# A nanobody against a DUF6362 domain-containing protein

The surface this nanobody covers is made of neighbouring helices and a histidine-bearing loop, with acidic, amide and hydrophobic side chains close together. It belongs to a DUF6362 domain-containing protein from Acetobacter, and the sequence may represent one domain of it. Every structure here, and every gain, loss or tie, is a computational estimate rather than a measurement.

Target sequence: MGTIGTPAEIMANKPMSGDEMAQNVEQRLFEAGITLACLPSHGLRPSSRVSSWRDTLMDLEDLLTLVAEEDLRPPVPSAAKISRMDEAMGWVQAISAADQRRVVLLWMMIHPITHRHRLSWEKIGKRIGRSDKTAKSLFRRGLASITKKKYA

Starting nanobody: QVQLVETGGGLVQAGGSLRLSCVASGGLSNIDAVGWFRQAPGKERDFVAGIYLLMGDTYYQDSVKGRFTISRDNAKNTVYLQMNSLKPEDTAVYYCKAERTIKSVFLDDYDVWGRGTLVTVSS

In silico complex, binder last:
């Protein structure tokens, strides 16, 4: 009985839908992108410049960006995070359609401090000679390919 | 959408400790950052501490470093602020804020604030 019976707990125990499976894969790819960007061979160093913000309400993302710009370095990923990254990169390499694989890799380019994607869908589209809608569609198809194989 | 409820505020003597809790109804699974802010009377709301839930990174305002610790318990969908060595200037209403700002093809961005909990530190 104990921890079972709340609506939230009941919902958490339901089998995952296909969309929920794909959302989990998306989150793992995002985590892998951050982890990769934190590694010394691929790492970024934050700027030492400090922005002087004073008098507006700032959202949490802006405050975390500001703190990172105070000469903070991205944390070194744990061995567990690196292992999870390696697993996710294996999924990406197994995407058979090269255009889908490339779009997934480009979307995984993430700033290790701000956690923002480095490329918009428009910029990814431009790099691959396609529209932003096509780039997004290729990403969704690559994600679906991973999801099907992982949860098959 | 997530709703946030802060608890744990109250009156405490200088040098004392309090632990604030921010409980996220609807869960933390779709949230990527949680922060604590405070607002003293007549002042603007100031950042205190934040946690980035996916990677676990934490950040602190300089005035609270070494005294305050932000943490989380995913099983309870709760983010905590442990406040030690409290000073009268820590007196404020403390708010938690949750954000979803990581882009997703499934989920929209949003943010939400809790209603606040009062912390009073007497000298």

Positions are numbered sequentially along each chain, not by an antibody scheme. Each variant is compared with the parent sequence, meaning the best design so far. Substitutions are always in the binder.

## CDR2 and the early part of CDR3

Does E to V at position 99 reduce the binder's predicted affinity? Yes, it reduces it. This CDR3 glutamate has no steady contact with the target, yet with valine the model cannot place the binder reliably. The parent's contacts do not explain the loss.

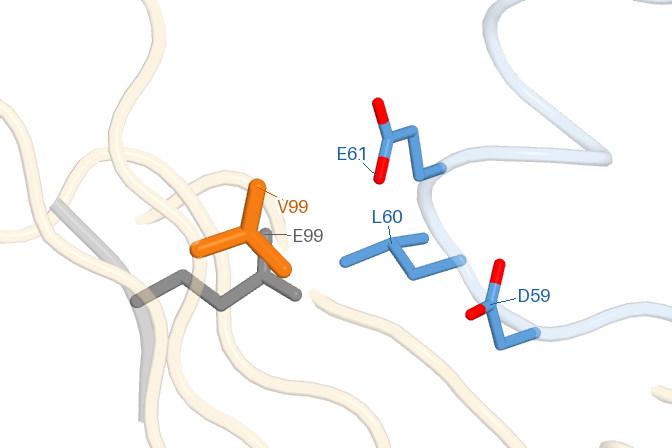
E to V at position 99 near target D59, L60 and E61, with the old side chain gray, the new one orange and target residues blue. Each close-up shows one of several predicted models, with close polar atoms joined by dashes; only those that persist from model to model count as bonds in the text.

Is the predicted effect of Y to F at position 52 positive, negative or null? Positive. In CDR2, Y52 lies against target H115. F52 keeps that contact and adds target I34, while the pose shifts and binder M55 loses its contact with H115. Removing the hydroxyl plausibly suits the ring to a hydrophobic neighbour. F52 is carried forward into the parent sequence.

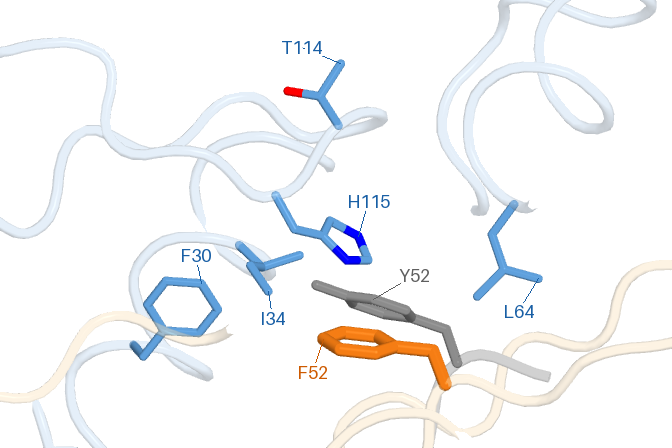
Y to F at position 52, with target F30, I34, T114 and H115.

How is T to V at position 101 predicted to fare against the parent? It fares worse. T101, in CDR3, only grazes target E61, and the valine variant has no dependable pose. The two side chains are similar in size, so the threonine hydroxyl may matter, although so faint a contact cannot establish why.

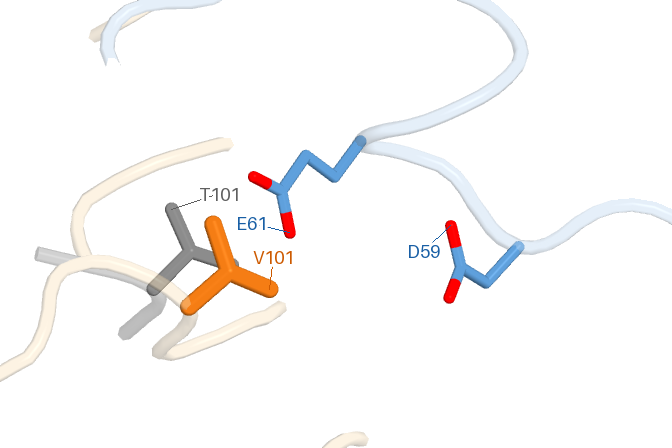
T to V at position 101, with target D59 and E61.

## The CDR3 and CDR2 tips

Is L to Q at position 107 predicted to be favourable for binding? No, strongly unfavourable. L107, in CDR3, rests against target Q23, and with glutamine the binder's placement becomes uncertain. The leucine may help steady this parent's pose in a way that a polar side chain does not.

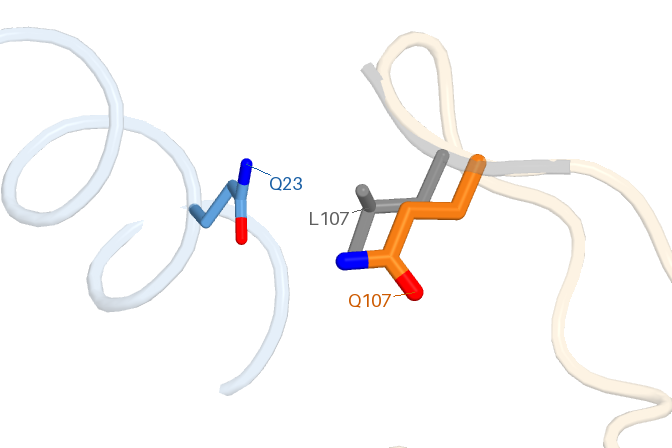
L to Q at position 107, with target Q23.

Does S to D at position 104 lower the computed affinity? Yes, sharply. S104, in CDR3, hydrogen bonds to target E26, and the aspartate variant yields no trustworthy complex. The likely reason is that a hydrogen-bond donor gives way to a negative charge, facing a glutamate that is itself negative.

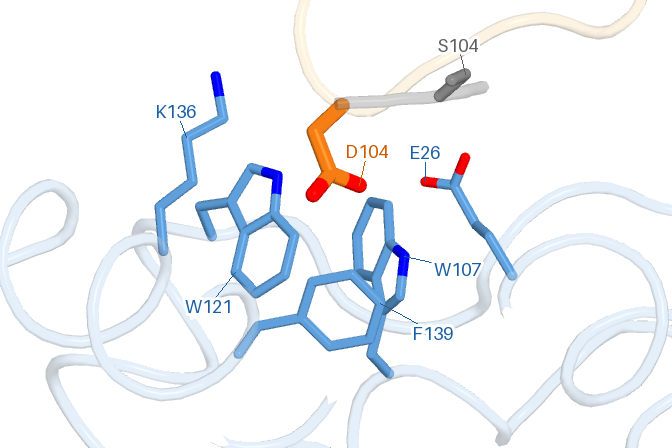
S to D at position 104, laid onto the earlier design's pose, with target E26, W107, K136 and F139.

Is the modelled effect of M to D at position 55 positive, negative or null? Strongly negative. M55, in CDR2, nestles against target E31, I34 and K81, whereas the aspartate variant finds no clear position on the target. Despite the nearby lysine, a short, charged side chain probably cannot replace methionine's long nonpolar surface, and E31 may repel it.

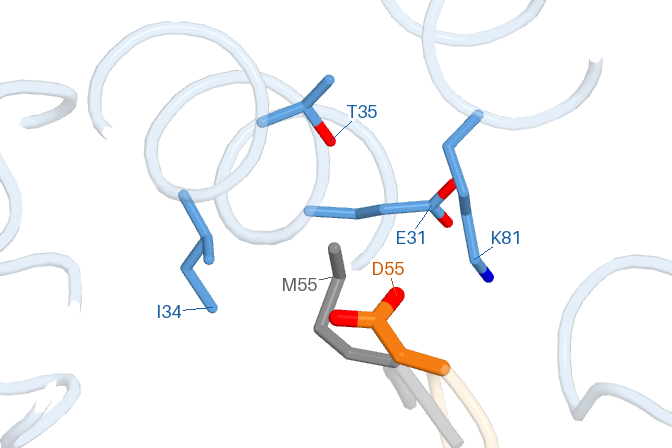
M to D at position 55, laid onto the earlier design's pose, with target E31, I34, T35 and K81.

How does a variant with M to L at position 55 and L to R at position 107 fare in the predictions? It fares much worse. The parent uses these positions to reach target E31, I34 and K81 on one side and Q23 on the other, and the variant has no reliable pose. Leucine stays hydrophobic but is branched, while arginine adds length and charge. Neither is tested alone, so the blame cannot be assigned.

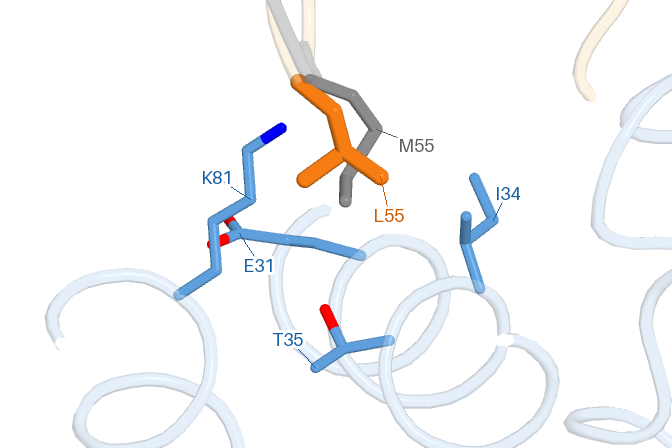
M to L at position 55, with target E31, I34, T35 and K81.

Is L to G at position 107 expected to favour binding? No, it is highly unfavourable. Glycine removes the side chain that meets target Q23, and the model no longer settles on an arrangement. Lost packing and a more flexible CDR3 could both contribute.

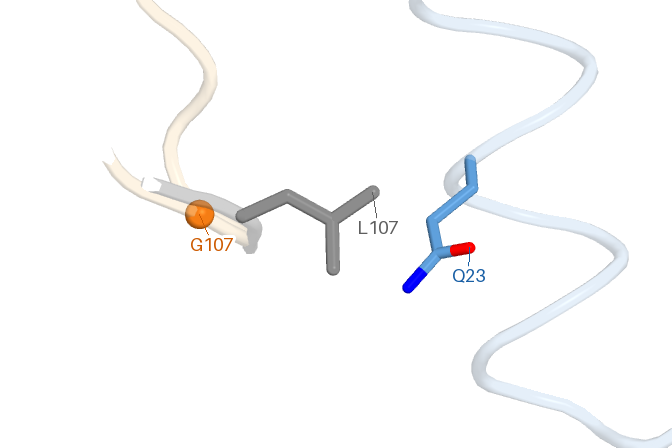
L to G at position 107, with target Q23.

Do L to Q at position 107 and D to P at position 109 together reduce predicted affinity? Yes, by a wide margin. L107 touches target Q23, while D109, also in CDR3, has no lasting target contact. The variant cannot be positioned with confidence. Q107 alone already causes a large loss, so proline offers no rescue, and its own effect remains unknown.

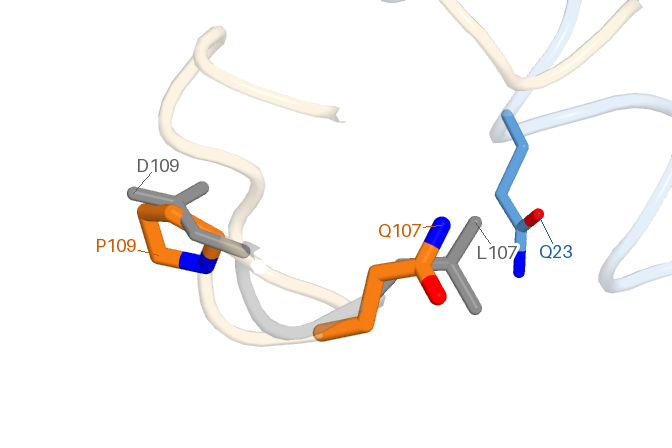
L to Q at position 107 and D to P at position 109, with target Q23.

Is the computed effect of L to I at position 107 positive, negative or null? Negative, though less so than with glutamine or glycine. Isoleucine matches the size and hydrophobicity of the leucine beside target Q23, but branches closer to the backbone, and the pose is again uncertain. In this parent, shape seems to count as well as nonpolar character.

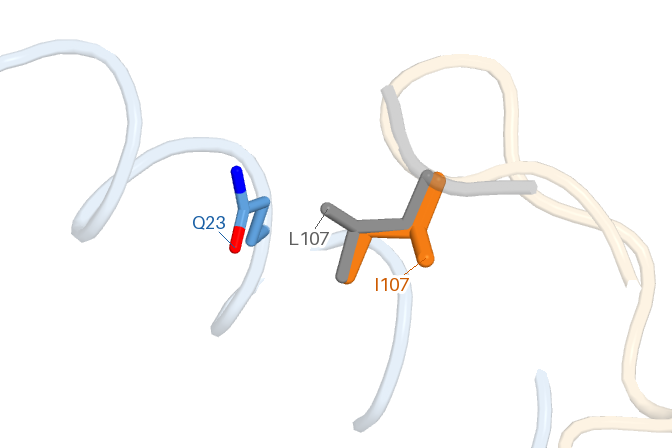
L to I at position 107, with target Q23.

## Aromatic contacts and CDR3 lysines

How are G to S at position 35 and F to I at position 52 predicted to fare together? They fare much worse. G35, in CDR1, makes no consistent target contact, while F52 sits against target I34 and H115. No convincing complex emerges for the variant. Losing the flat ring could spoil that fit, or serine could crowd the nanobody's own structure, and this pair cannot distinguish the two.

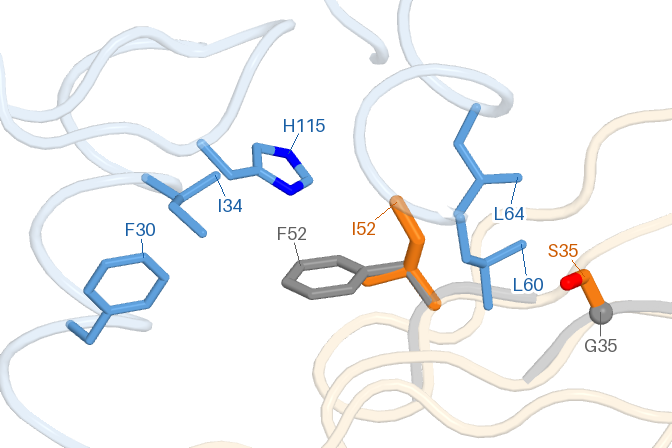
F to I at position 52 and G to S at position 35, laid onto the earlier design's pose, with target F30, I34 and H115.

Would K to T at position 103 be favourable for predicted binding? No, very unfavourable. K103, in CDR3, lies along target H117, and threonine leaves the binder's position unresolved. Lysine offers a long hydrocarbon stem as well as a charge, and the short, branched replacement probably lacks its reach.

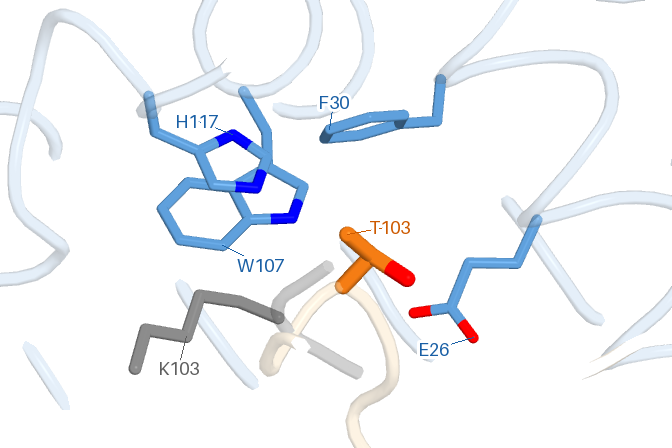
K to T at position 103, with target E26, F30, W107 and H117.

Does F to P at position 106 reduce the modelled affinity? Yes, greatly. F106, in CDR3, spans target A22, Q23, E26 and L143, and the proline variant has no credible pose. Proline both removes the broad aromatic surface and constrains the backbone, either of which could disturb the loop's fit against these helices.

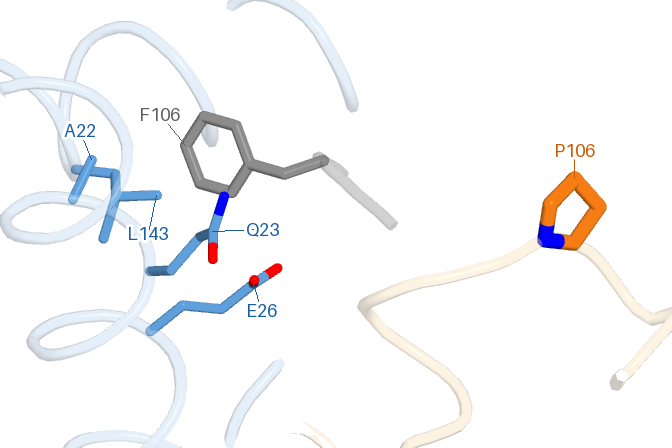
F to P at position 106, laid onto the earlier design's pose, with target A22, Q23, E26 and L143.

Is the expected effect of K to R at position 97 positive, negative or null? Negative. K97, at the base of CDR3, only brushes target D59. Arginine keeps the positive charge, yet the placement becomes unreliable. This marginal contact does not account for the result.

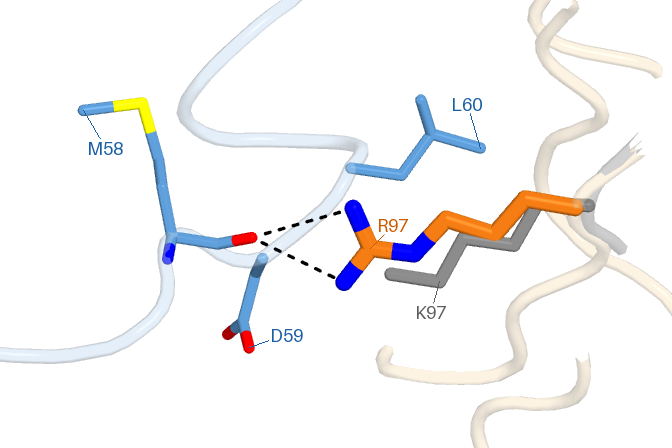
K to R at position 97, with target M58, D59 and L60.

## The CDR1 and CDR2 edges

How does a variant with I to N at position 31 and L to Q at position 107 fare in the predictions? It fares much better. In CDR1, I31 has no steady target contact, whereas N31 hydrogen bonds to target Q27, a natural pairing of two amides. Q107 gives up the leucine's contact with target Q23 and forms no lasting replacement.

The pose also shifts. Binder F52 gains target T114, M55 regains target H115, and D57 hydrogen bonds to that same histidine, while binder L54 loses its backbone hydrogen bond to target K81.

Because Q107 alone is strongly unfavourable, N31 makes the difference between those two variants. It may support a pose that no longer depends on L107. N31 is never tested with leucine retained, so whether Q107 helps or is merely tolerated is unknown. Both substitutions are carried forward.

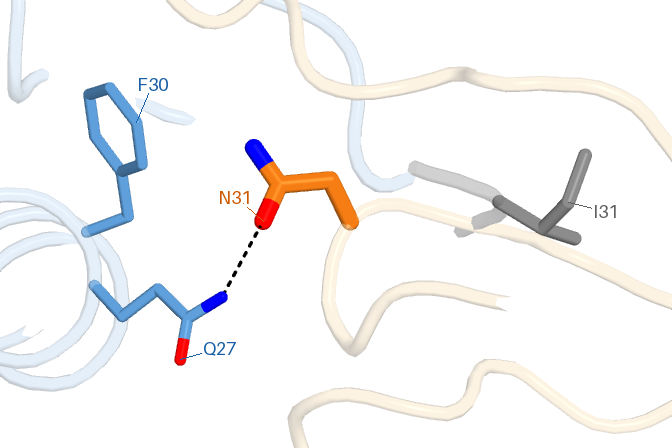
I to N at position 31, with the old binder laid onto the new pose beside target Q27 and F30.

Is Y to W at position 59 predicted to be favourable for binding? It is about neutral. Y59, in CDR2, only skims target I113, while the larger W59 lies against both I113 and L72, and the pose shifts. The extra hydrophobic contact brings no clear gain, perhaps because the rearrangement offsets it. The parent sequence keeps Y59.

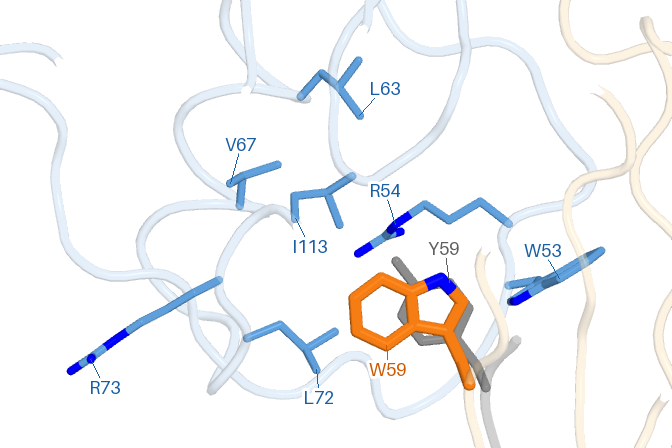
Y to W at position 59, with target L72, R73 and I113.

## What this target wants from a binder

The best design overall carries I to N at position 31, Y to F at position 52 and L to Q at position 107. It is predicted to be far better than the starting nanobody, and its modelled interface is confident.

Final nanobody: QVQLVETGGGLVQAGGSLRLSCVASGGLSNNDAVGWFRQAPGKERDFVAGIFLLMGDTYYQDSVKGRFTISRDNAKNTVYLQMNSLKPEDTAVYYCKAERTIKSVFQDDYDVWGRGTLVTVSS

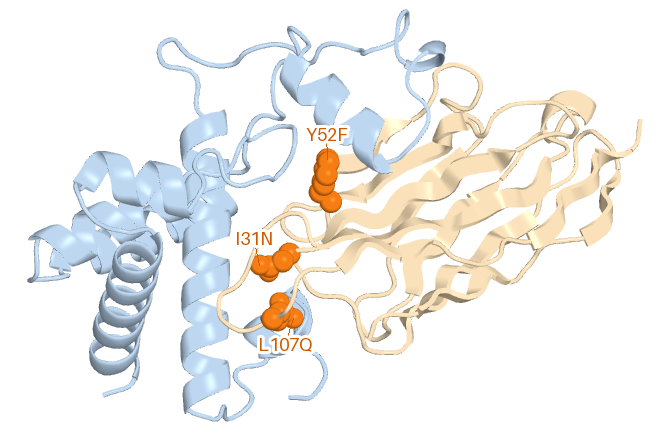
The whole final complex, with the target pale blue, the binder pale orange and side chains that differ from the start as orange spheres.

The predictions favour small polar partners for the target's helical E26 and Q27. Binder S104 and the backbone of V105 hydrogen bond to E26, and binder N30 and N31 to Q27.

Around these bonds they favour well-fitted nonpolar side chains. Binder F106 covers target A22, Q23, E26 and L143, and the flexible M55 reaches target E31, I34, K81 and H115. Binder L54 and I102 meet target F30, and V105 meets target F139 and R140, although these three binder positions are never varied.

At the target's histidine-bearing loop, the favoured design mixes packing with polar contacts. Binder F52, preferred over tyrosine, rests against T114 and H115, and D57 hydrogen bonds to H115. The long binder K103 lies along target W107 and H117. In the final pose, binder E99 forms a salt bridge with target R116 and T101 hydrogen bonds to the backbone of H115, so residues with little contact in one pose can join the interface in another.

The predictions argue against aspartate at binder positions 55 and 104, threonine at 103, proline at 106, valine at 99 or 101, and arginine at 97. Tryptophan at 59 offers no clear advantage. At position 107 they favour keeping leucine when position 31 is isoleucine, and support glutamine only in the company of N31.